The target is a protein from Cyanophyceae, the cyanobacteria, annotated as containing an antitoxin Xre/MbcA/ParS-like toxin-binding domain. The sequence used here may be just one domain of it.

Target sequence: MARFTVQDEEKLRLLKSLDEEEQQKLMDILTKYSGLQDQKMDERADRLLERSFSPKERLELEFETLAQAFEYRRRLLSDTITASRVAEILGTSRQTPHDRVKAQTLLAVQDNGALRFPLWQFDPEGPDGVLRGFPAVLKALQFSDFAKLSWFVRPNPFLDGRTPKEALKQGDYEAVLQEAEAAGYGQN

The site spans several helices and their neighboring loops. It mixes greasy side chains, such as Leu49, Leu66, Phe143 and Phe158, with charged ones, such as Lys25, Arg154 and Glu179. Against it sits a 64-residue minibinder with two helices.

Starting binder: MDELEYFKFLLERNLYILIGFRSALDSLDDSEKEFVEFATDEIAIDIHLNLRLFRFFRRRRRWR

Structure prediction before any mutation:
């Protein structure tokens, strides 16, 4: 009983956290992958890995990973604002938020064709209205915009368990920049 | 299972998923692709972080 219930409870919780559109999209993706993933995937995995995964194990891993990603992506969006709201906060024209995204002095992610700006990056006492040190860290990251957002809010053991966001707010600019430079795929 | 074998297991699981997601990416529509690419980026971040932690602890011999 107990040996499987924790994982099953996590899967059920995760599924319940998705709305109908998300569930349908997840199922559509999984259907496409199951139709493509027989012989060639096993051969490639066997060549690169010491272990193999059954088709059932693959489907379960893909489901869990995608469902967790859907839920996490939605959580990342929960504390974001529109470009219009950013322009109001910064006291600028409506175009300025877009220009600053292109210049990598503001972080935004796309959701349904609209830019969403994490609220936590703004600081009325900071240079140009953002946390001190933020643009340099943002420019050092070599990720997609959503992955950059994720990176800022993930606890980092090389920052003593703080998130990069927390460490920046505490004035640890150089430590966070060093981590951003290390977080690129070239750290390996 | 010791810590090294557990790290190997997690690394192999994550690499297996990454290979699977990338192999069919071009058959997805733009909306589906966006989510799979996000999931792929999250896995890549985890892999890189786990490798850094493994090297850090191995060098330090269970740091004090």
């Amino acid at each position: 009983m107990a040996r499987f219930t924790v994982q099953d409870e996590e899967k059920l919780r995760l599924l319940k956290s998705l709305d109908e559109e998300e569930q349908q999209k997840l199922m559509d993706i999984l259907t496409k992958y199951s139709g493509l993933q027989d012989q060639k995937m096993d051969e490639r995995a066997d060549r690169l890995l010491e272990r193999s995964f059954s088709p059932k194990e693959r489907l379960e891993l893909e489901f869990e990973t995608l469902a967790q990603a859907f839920e996490y992506r939605r959580r990342l969006l929960s504390d974001t604002i529109t470009a219009s709201r950013v322009a109001e906060i910064l006291g600028t024209s409506r175009q300025t938020p877009h220009d600053r995204v292109k210049a990598q002095t503001l972080l935004a992610v796309q959701d349904n064709g609209a830019l969403r700006f994490p609220l936590w990056q703004f600081d009325p006492e900071g240079p140009d209205g953002v946390l001190r040190g933020f643009p340099a860290v943002l420019k050092a990251l070599q990720f997609s915009d959503f992955a950059k957002l994720s990176w800022f809010v993930r606890p980092n053991p090389f920052l003593d368990g703080r998130t990069p966001k927390e460490a920046l707010k505490q004035g640890d600019y150089e430590a966070v920049l060093q981590e951003a430079e290390a977080a690129g795929y070239g750290q390996n | 299972m010791d810590e090294l074998e557990y790290f190997k297991f997690l690394l192999e699981r994550n690499l297996y998923i990454l290979i699977g997601f990338r192999s069919a990416l071009d058959s997805l529509d733009d909306s589906e692709k966006e989510f799979v690419e996000f999931a792929t980026d999250e896995i890549a971040i985890d892999i890189h972080l786990n490798l850094r932690l493994f090297r850090f602890f191995r060098r330090r011999r269970r740091w004090r």

Every structure and binding change described here is a computer prediction rather than an experimental observation. Each variant is built on, and compared with, the best design so far, called the reference.

## Variant 1: E12Y, F21W, I43H

What E12Y, F21W and I43H together do to predicted binding is weaken it. In the binder's first helix, Tyr12 escapes a like-charge pairing with the target's Glu50 and finds a hydrophobic patch, while Trp21 keeps its predecessor's packing partners but loses a backbone hydrogen bond to target Tyr33. In the second helix, His43 gives up isoleucine's contact with target Thr65. Either loss could matter, and the starting design remains the reference.

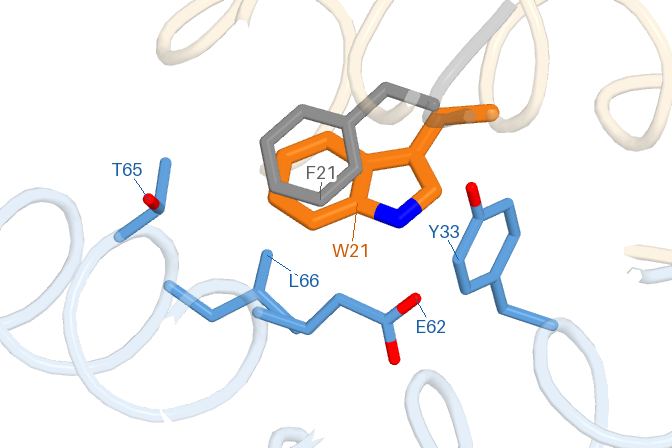
F21W beside target Tyr33, Glu62, Thr65 and Leu66, with the old side chain gray, the new one orange and the target's residues blue. Only one of the repeated predictions is pictured each time, with dashes for its possible hydrogen bonds; only those that persist from model to model count as bonds in the text.

## Variant 2: Y16E, D46S, L53T

With Y16E, D46S and L53T, predicted binding weakens sharply. Originally, binder Tyr16 lies against the target's Met41, Ala45, Leu49 and Phe53, Asp46 pairs with target Arg154, and Leu53 covers target Pro157 and Phe158. The variant has no reliable modelled placement, so its contacts cannot be read. Putting a charge in a greasy patch, removing a salt bridge and making a hydrophobic contact more polar are all plausible costs.

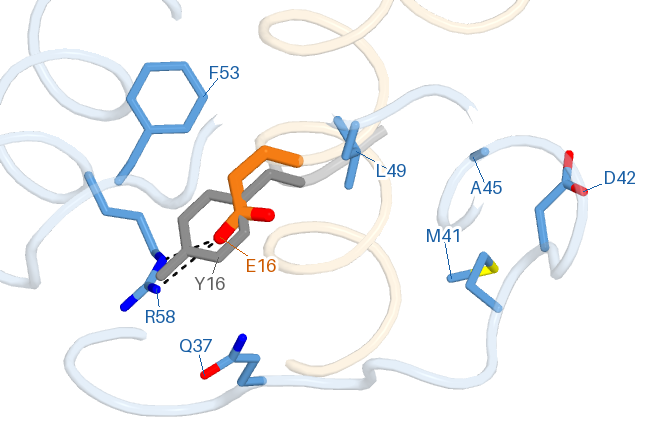
Y16E with target residues including Met41, Ala45, Leu49, Phe53 and Arg58.

## Variant 3: H48N

For this binder, H48N is predicted to help binding. In the second helix, histidine rests against the target's Tyr185. Asparagine instead hydrogen-bonds to the backbone of target Ala182 and Tyr185 and touches Ala183. Its compact amide probably suits these exposed backbone groups better than the ring does. This variant becomes the reference.

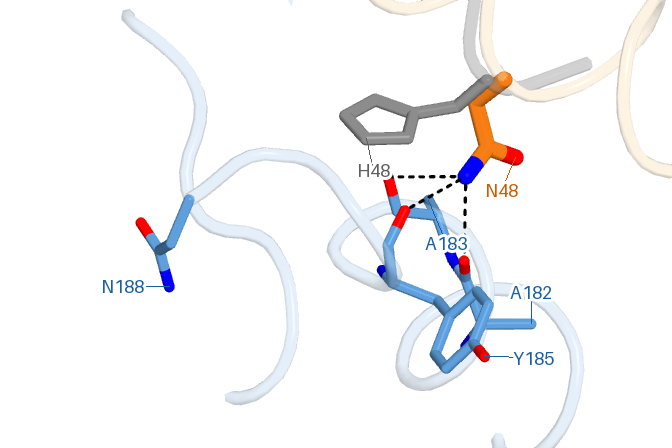
H48N beside target Ala182, Ala183, Tyr185 and Asn188.

## Variant 4: S31N, E34T, R52K

Against the reference, the variant with S31N, E34T and R52K ranks far lower for predicted binding. Binder Asn31 loses serine's hydrogen bond to the target's Lys25, and Thr34 drops a faint contact with target Arg73 and Gln110. Binder Lys52 preserves both arginine's packing on target Phe158 and its salt bridge to Glu179. These modest differences do not explain so large a fall.

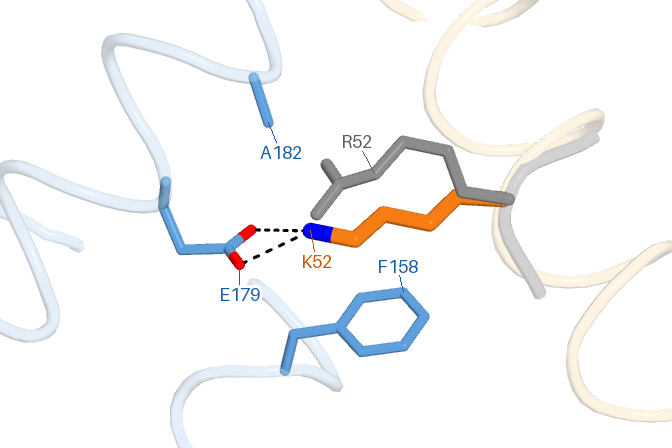
R52K beside target Phe158, Glu179 and Ala182.

## Variant 5: L49A

What L49A does to computed binding is weaken it. Leucine in the binder's second helix leans on the target's Phe158, whereas alanine makes no lasting contact. Farther along the helix, binder Phe38, Asp41 and Ile45 also lose some packing. This lone change suggests that position 49 needs enough hydrophobic length to reach the ring.

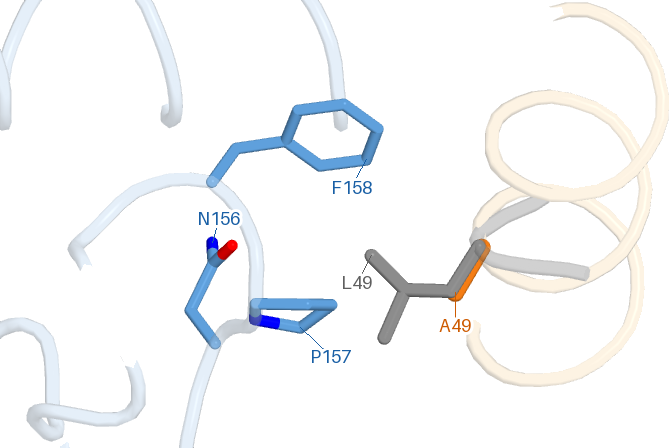
L49A near target Asn156, Pro157 and Phe158.

## Variant 6: I17L, S23A, S31E

With I17L, S23A and S31E, predicted binding improves. Binder Leu17 keeps isoleucine's contacts with the target's Leu61 and Thr65 and adds Glu62, while position 23 only grazes the target before and after. Early in the second helix, Glu31 turns a hydrogen bond with target Lys25 into a salt bridge. That charge pairing is an appealing explanation, though it is not tested alone. All three changes enter the reference.

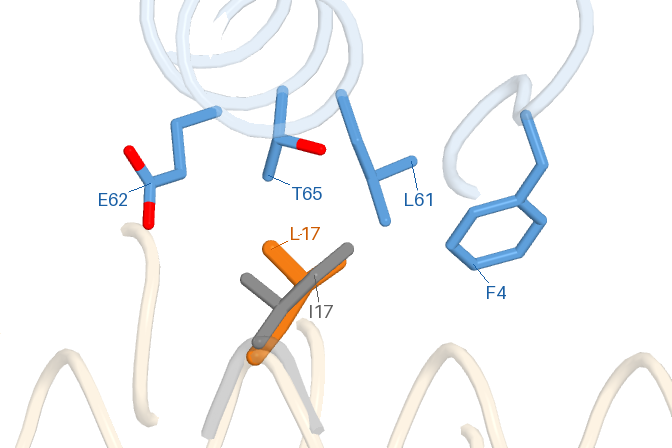
I17L with target Phe4, Leu61, Glu62 and Thr65.

## Variant 7: N14R

For this binder, N14R is predicted to hinder binding. Neither asparagine nor arginine at this first-helix position holds a contact with the target. Small shifts occur elsewhere, including binder Ile45 slipping off target Arg154, but they offer no clear cause.

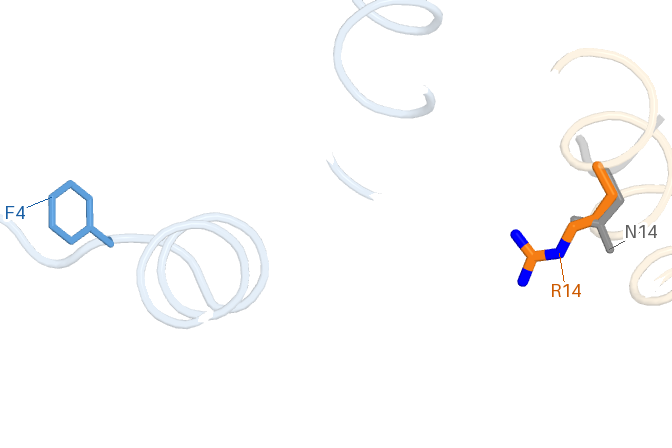
N14R with target Phe4.

## Variant 8: V36I, I45Q, L53F

Compared with the reference, the variant with V36I, I45Q and L53F ranks much lower for predicted binding. Binder Ile36 meets the target's Ile29 just as valine does. Gln45 stays on target Phe143 and Trp151 and trades packing on Arg154 for a hydrogen bond to Ala147's backbone, but it brings a polar group into an aromatic patch. Binder Phe53 merely brushes target Phe158, where leucine fits against both that ring and Pro157. Positions 45 and 53 are the likelier culprits.

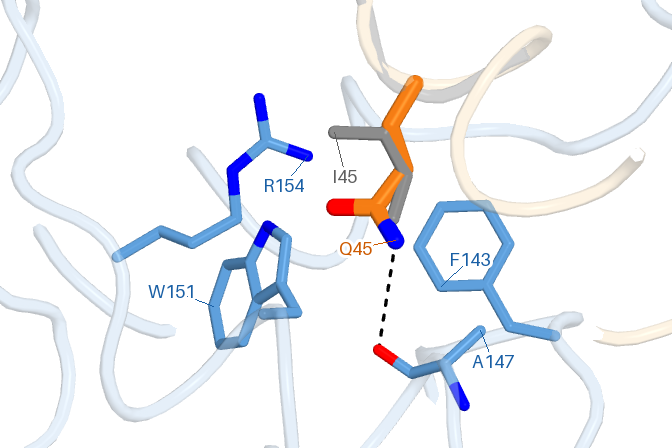
I45Q among target Phe143, Ala147, Trp151 and Arg154.

## Variant 9: Y16G, A39I, F56R

What Y16G, A39I and F56R together do to predicted binding is strengthen it. Binder Gly16 surrenders tyrosine's packing on the target's Leu49, Phe53 and Arg58, along with its hydrogen bond to Arg58. Meanwhile, binder Phe9 settles onto target Ser52 and Phe53, and Glu12 onto Leu48. In the second helix, Ile39 packs against target Leu66 and Ala69, which alanine hardly reaches, and Arg56 lies on target Phe158, where the old phenylalanine has no stable contact.

The new packing may outweigh the lost ring, or removing the ring may let the first helix sit better. All three changes carry forward.

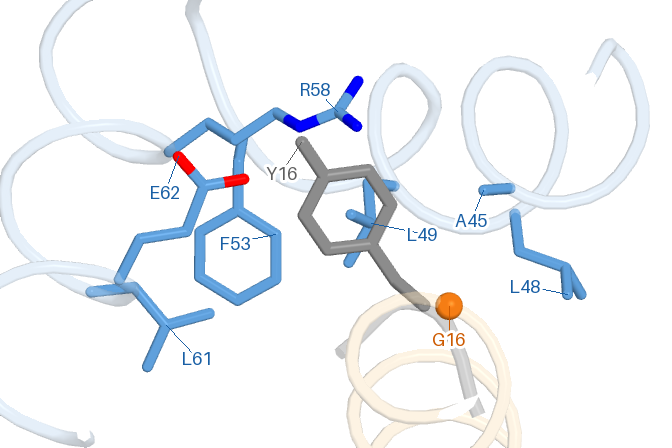
Y16G with target residues including Ala45, Leu48, Leu49, Phe53 and Arg58.

## Variant 10: N14R

With N14R, now on the updated reference, predicted binding weakens again. Position 14 still makes no sustained contact, although binder Phe9 leaves the target's Ser52 and binder Ile19 leaves Asp42. The effect may be indirect, and the contacts do not settle it.

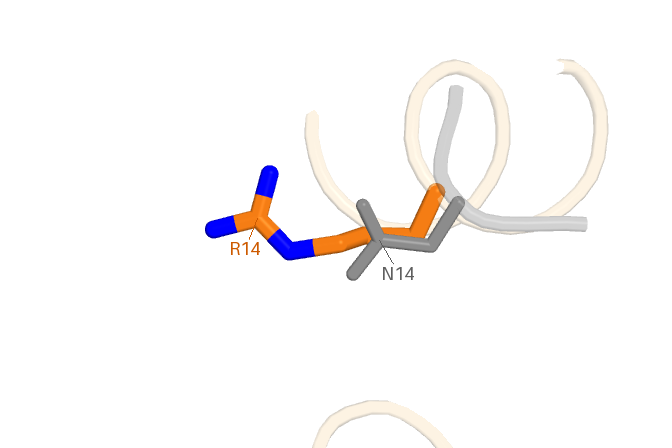
N14R, with no target residue near enough to be drawn.

## Variant 11: I19L, G20N, F21L

For this binder, combining I19L, G20N and F21L is predicted to hinder binding severely. In the first helix, Leu19 loosens isoleucine's hold on the target's Asp42 and Ala45, while Asn20 gains a contact with target Met41. Binder Leu21 loses all of phenylalanine's packing against target Tyr33, Glu62, Thr65 and Leu66. A broad, flat ring may span that surface in a way leucine cannot.

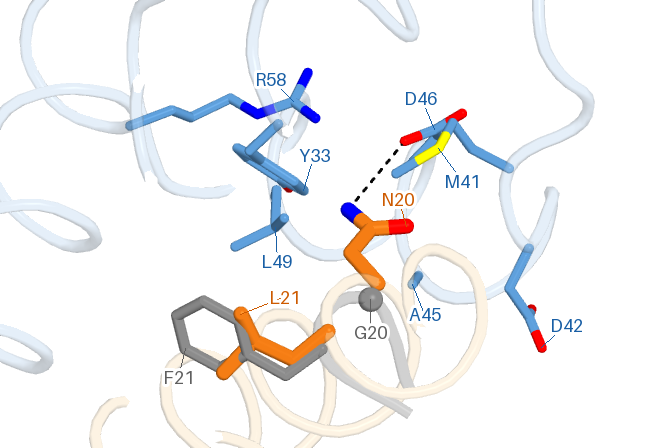
G20N and F21L with target residues including Tyr33, Met41, Asp42 and Ala45.

## Variant 12: I19L, F21A, L53V

Set against the reference, the variant with I19L, F21A and L53V ranks far lower for predicted binding. Binder Ala21 leaves the phenylalanine's patch empty, and Leu19 moves from the target's Asp42 and Ala45 to Met41. Binder Val53 still touches target Pro157 and Phe158. The binder also shifts position, with Phe9 losing target Ser52 and Phe53. The missing ring is again a suspect, but I19L is shared with the previous variant too.

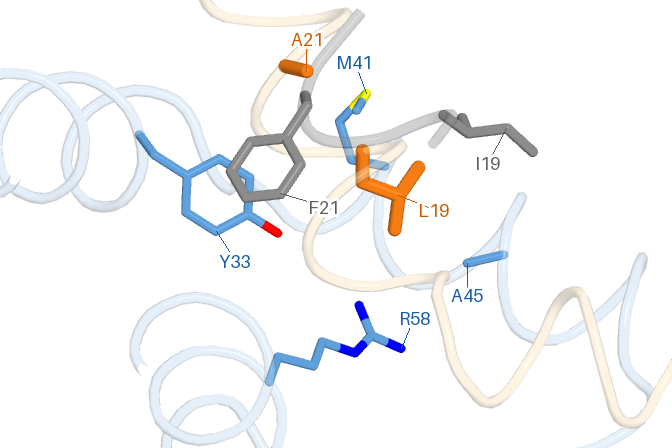
I19L and F21A with target Tyr33, Met41, Ala45 and Arg58, the old binder overlaid on the new pose.

## Variant 13: E42V

What E42V does to predicted binding is leave it about as is. The second-helix glutamate hydrogen-bonds to the target's Ser150 and forms a salt bridge with Arg154, while valine simply packs on target Ala147. Polar bonds come at the cost of shedding water, so a small hydrophobic contact may be a fair trade. The reference keeps Glu42.

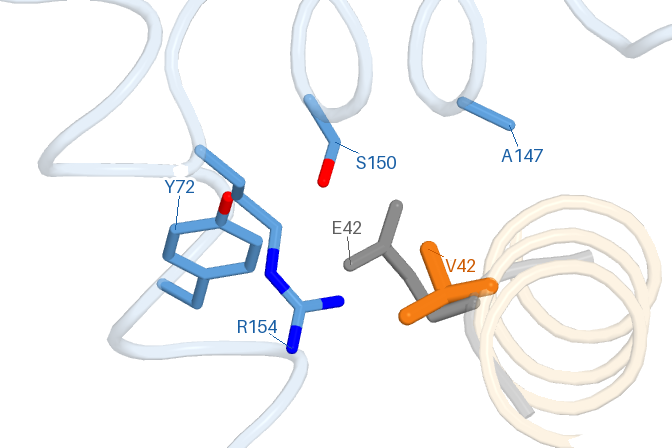
E42V among target Tyr72, Ala147, Ser150 and Arg154.

## Variant 14: F21M, E42V, A44K

With F21M, E42V and A44K, predicted binding drops steeply. Of phenylalanine's target partners, binder Met21 retains only Leu66. Binder Val42 again sits on target Ala147, and Lys44 reaches target Tyr185, which alanine does not. Since E42V is neutral alone, suspicion falls on the other two changes, especially the loss of the ring at 21.

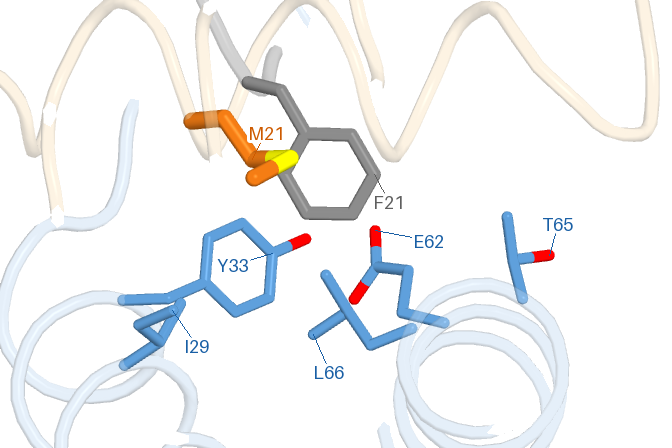
F21M with target Ile29, Tyr33, Glu62, Thr65 and Leu66.

## Variant 15: L18M

For this binder, L18M is predicted to be roughly binding-neutral. Neither side chain at this first-helix position engages the target consistently, which probably explains why a similar hydrophobic residue is tolerated. The reference keeps Leu18.

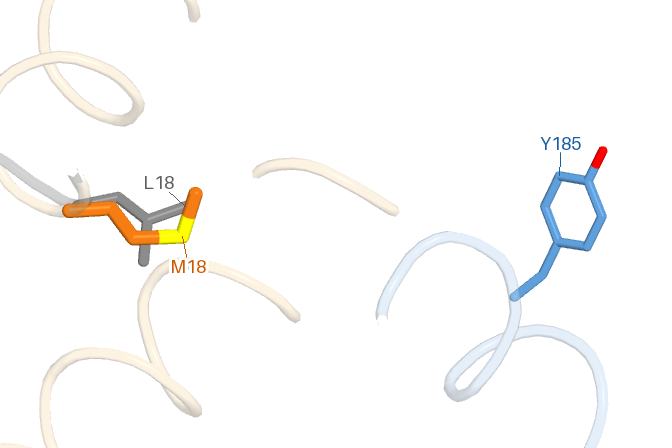
L18M with target Tyr185.

## Variant 16: E12I, L17M, L49M

Next to the reference, the variant with E12I, L17M and L49M ranks far lower for predicted binding. Binder Ile12 keeps the target's Leu48 and adds Ala45, but forfeits glutamate's salt bridge to Arg51. Binder Met17 moves from target Leu61 to Glu62, Thr65 and Leu66, while Met49 retains target Pro157 and Phe158. Binder Arg13 and Ile19 also lose packing, so a disturbed first helix may be responsible.

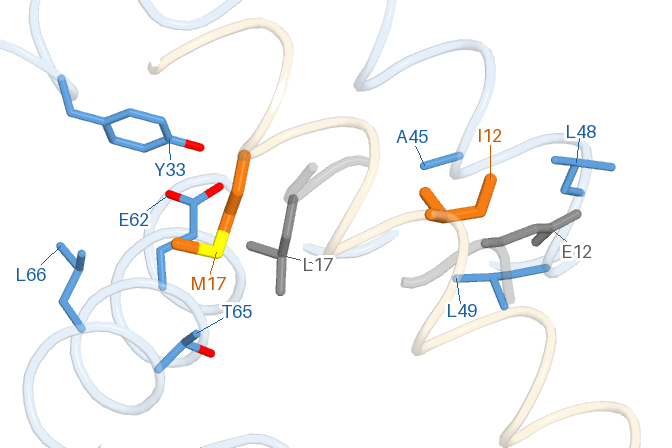
L17M and E12I with target residues including Ala45, Leu48, Glu62, Thr65 and Leu66.

## What this target wants

The best design overall is variant 9, which carries Y16G, I17L, S23A, S31E, A39I, H48N and F56R. It is predicted to bind far better than the starting design, and its interface is modelled with confidence.

Final binder: MDELEYFKFLLERNLGLLIGFRAALDSLDDEEKEFVEFITDEIAIDINLNLRLFRRFRRRRRWR

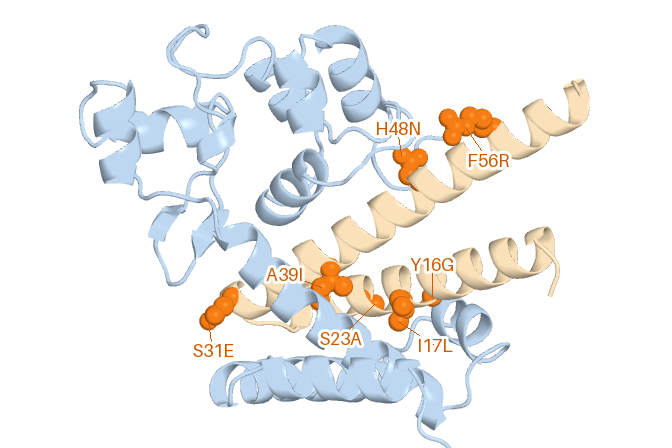
The whole final complex, with the target pale blue, the binder pale orange and the side chains that differ from the start as orange spheres.

The predictions favor hydrophobic packing along both binder helices. Phe21 covers the target's Tyr33 and Leu66, and every variant replacing it fares worse, though always alongside other changes. Binder Phe35, Phe38 and Ile39 gather around target Ala69, Ile45 meets target Phe143 and Trp151, and Leu49 and Leu53 cover target Pro157 and Phe158. Of these, only Leu49 is tested alone.

Among polar residues, the clearest predicted preference is for binder Asn48, an amide that reaches the target's backbone at Ala182. The favored design also pairs binder Glu12, Glu31, Asp46 and Arg52 with target Arg51, Lys25, Arg154 and Glu179, respectively, and lays Arg56 on target Phe158. There is latitude for valine at binder position 42 and methionine at 18, and position 16 needs no large side chain in this setting.

The predictions argue against shrinking binder Leu49 to alanine or placing arginine at 14. More tentatively, they discourage replacing Phe21, swapping out Leu53, or putting polar side chains into the greasy patches at 16 and 45.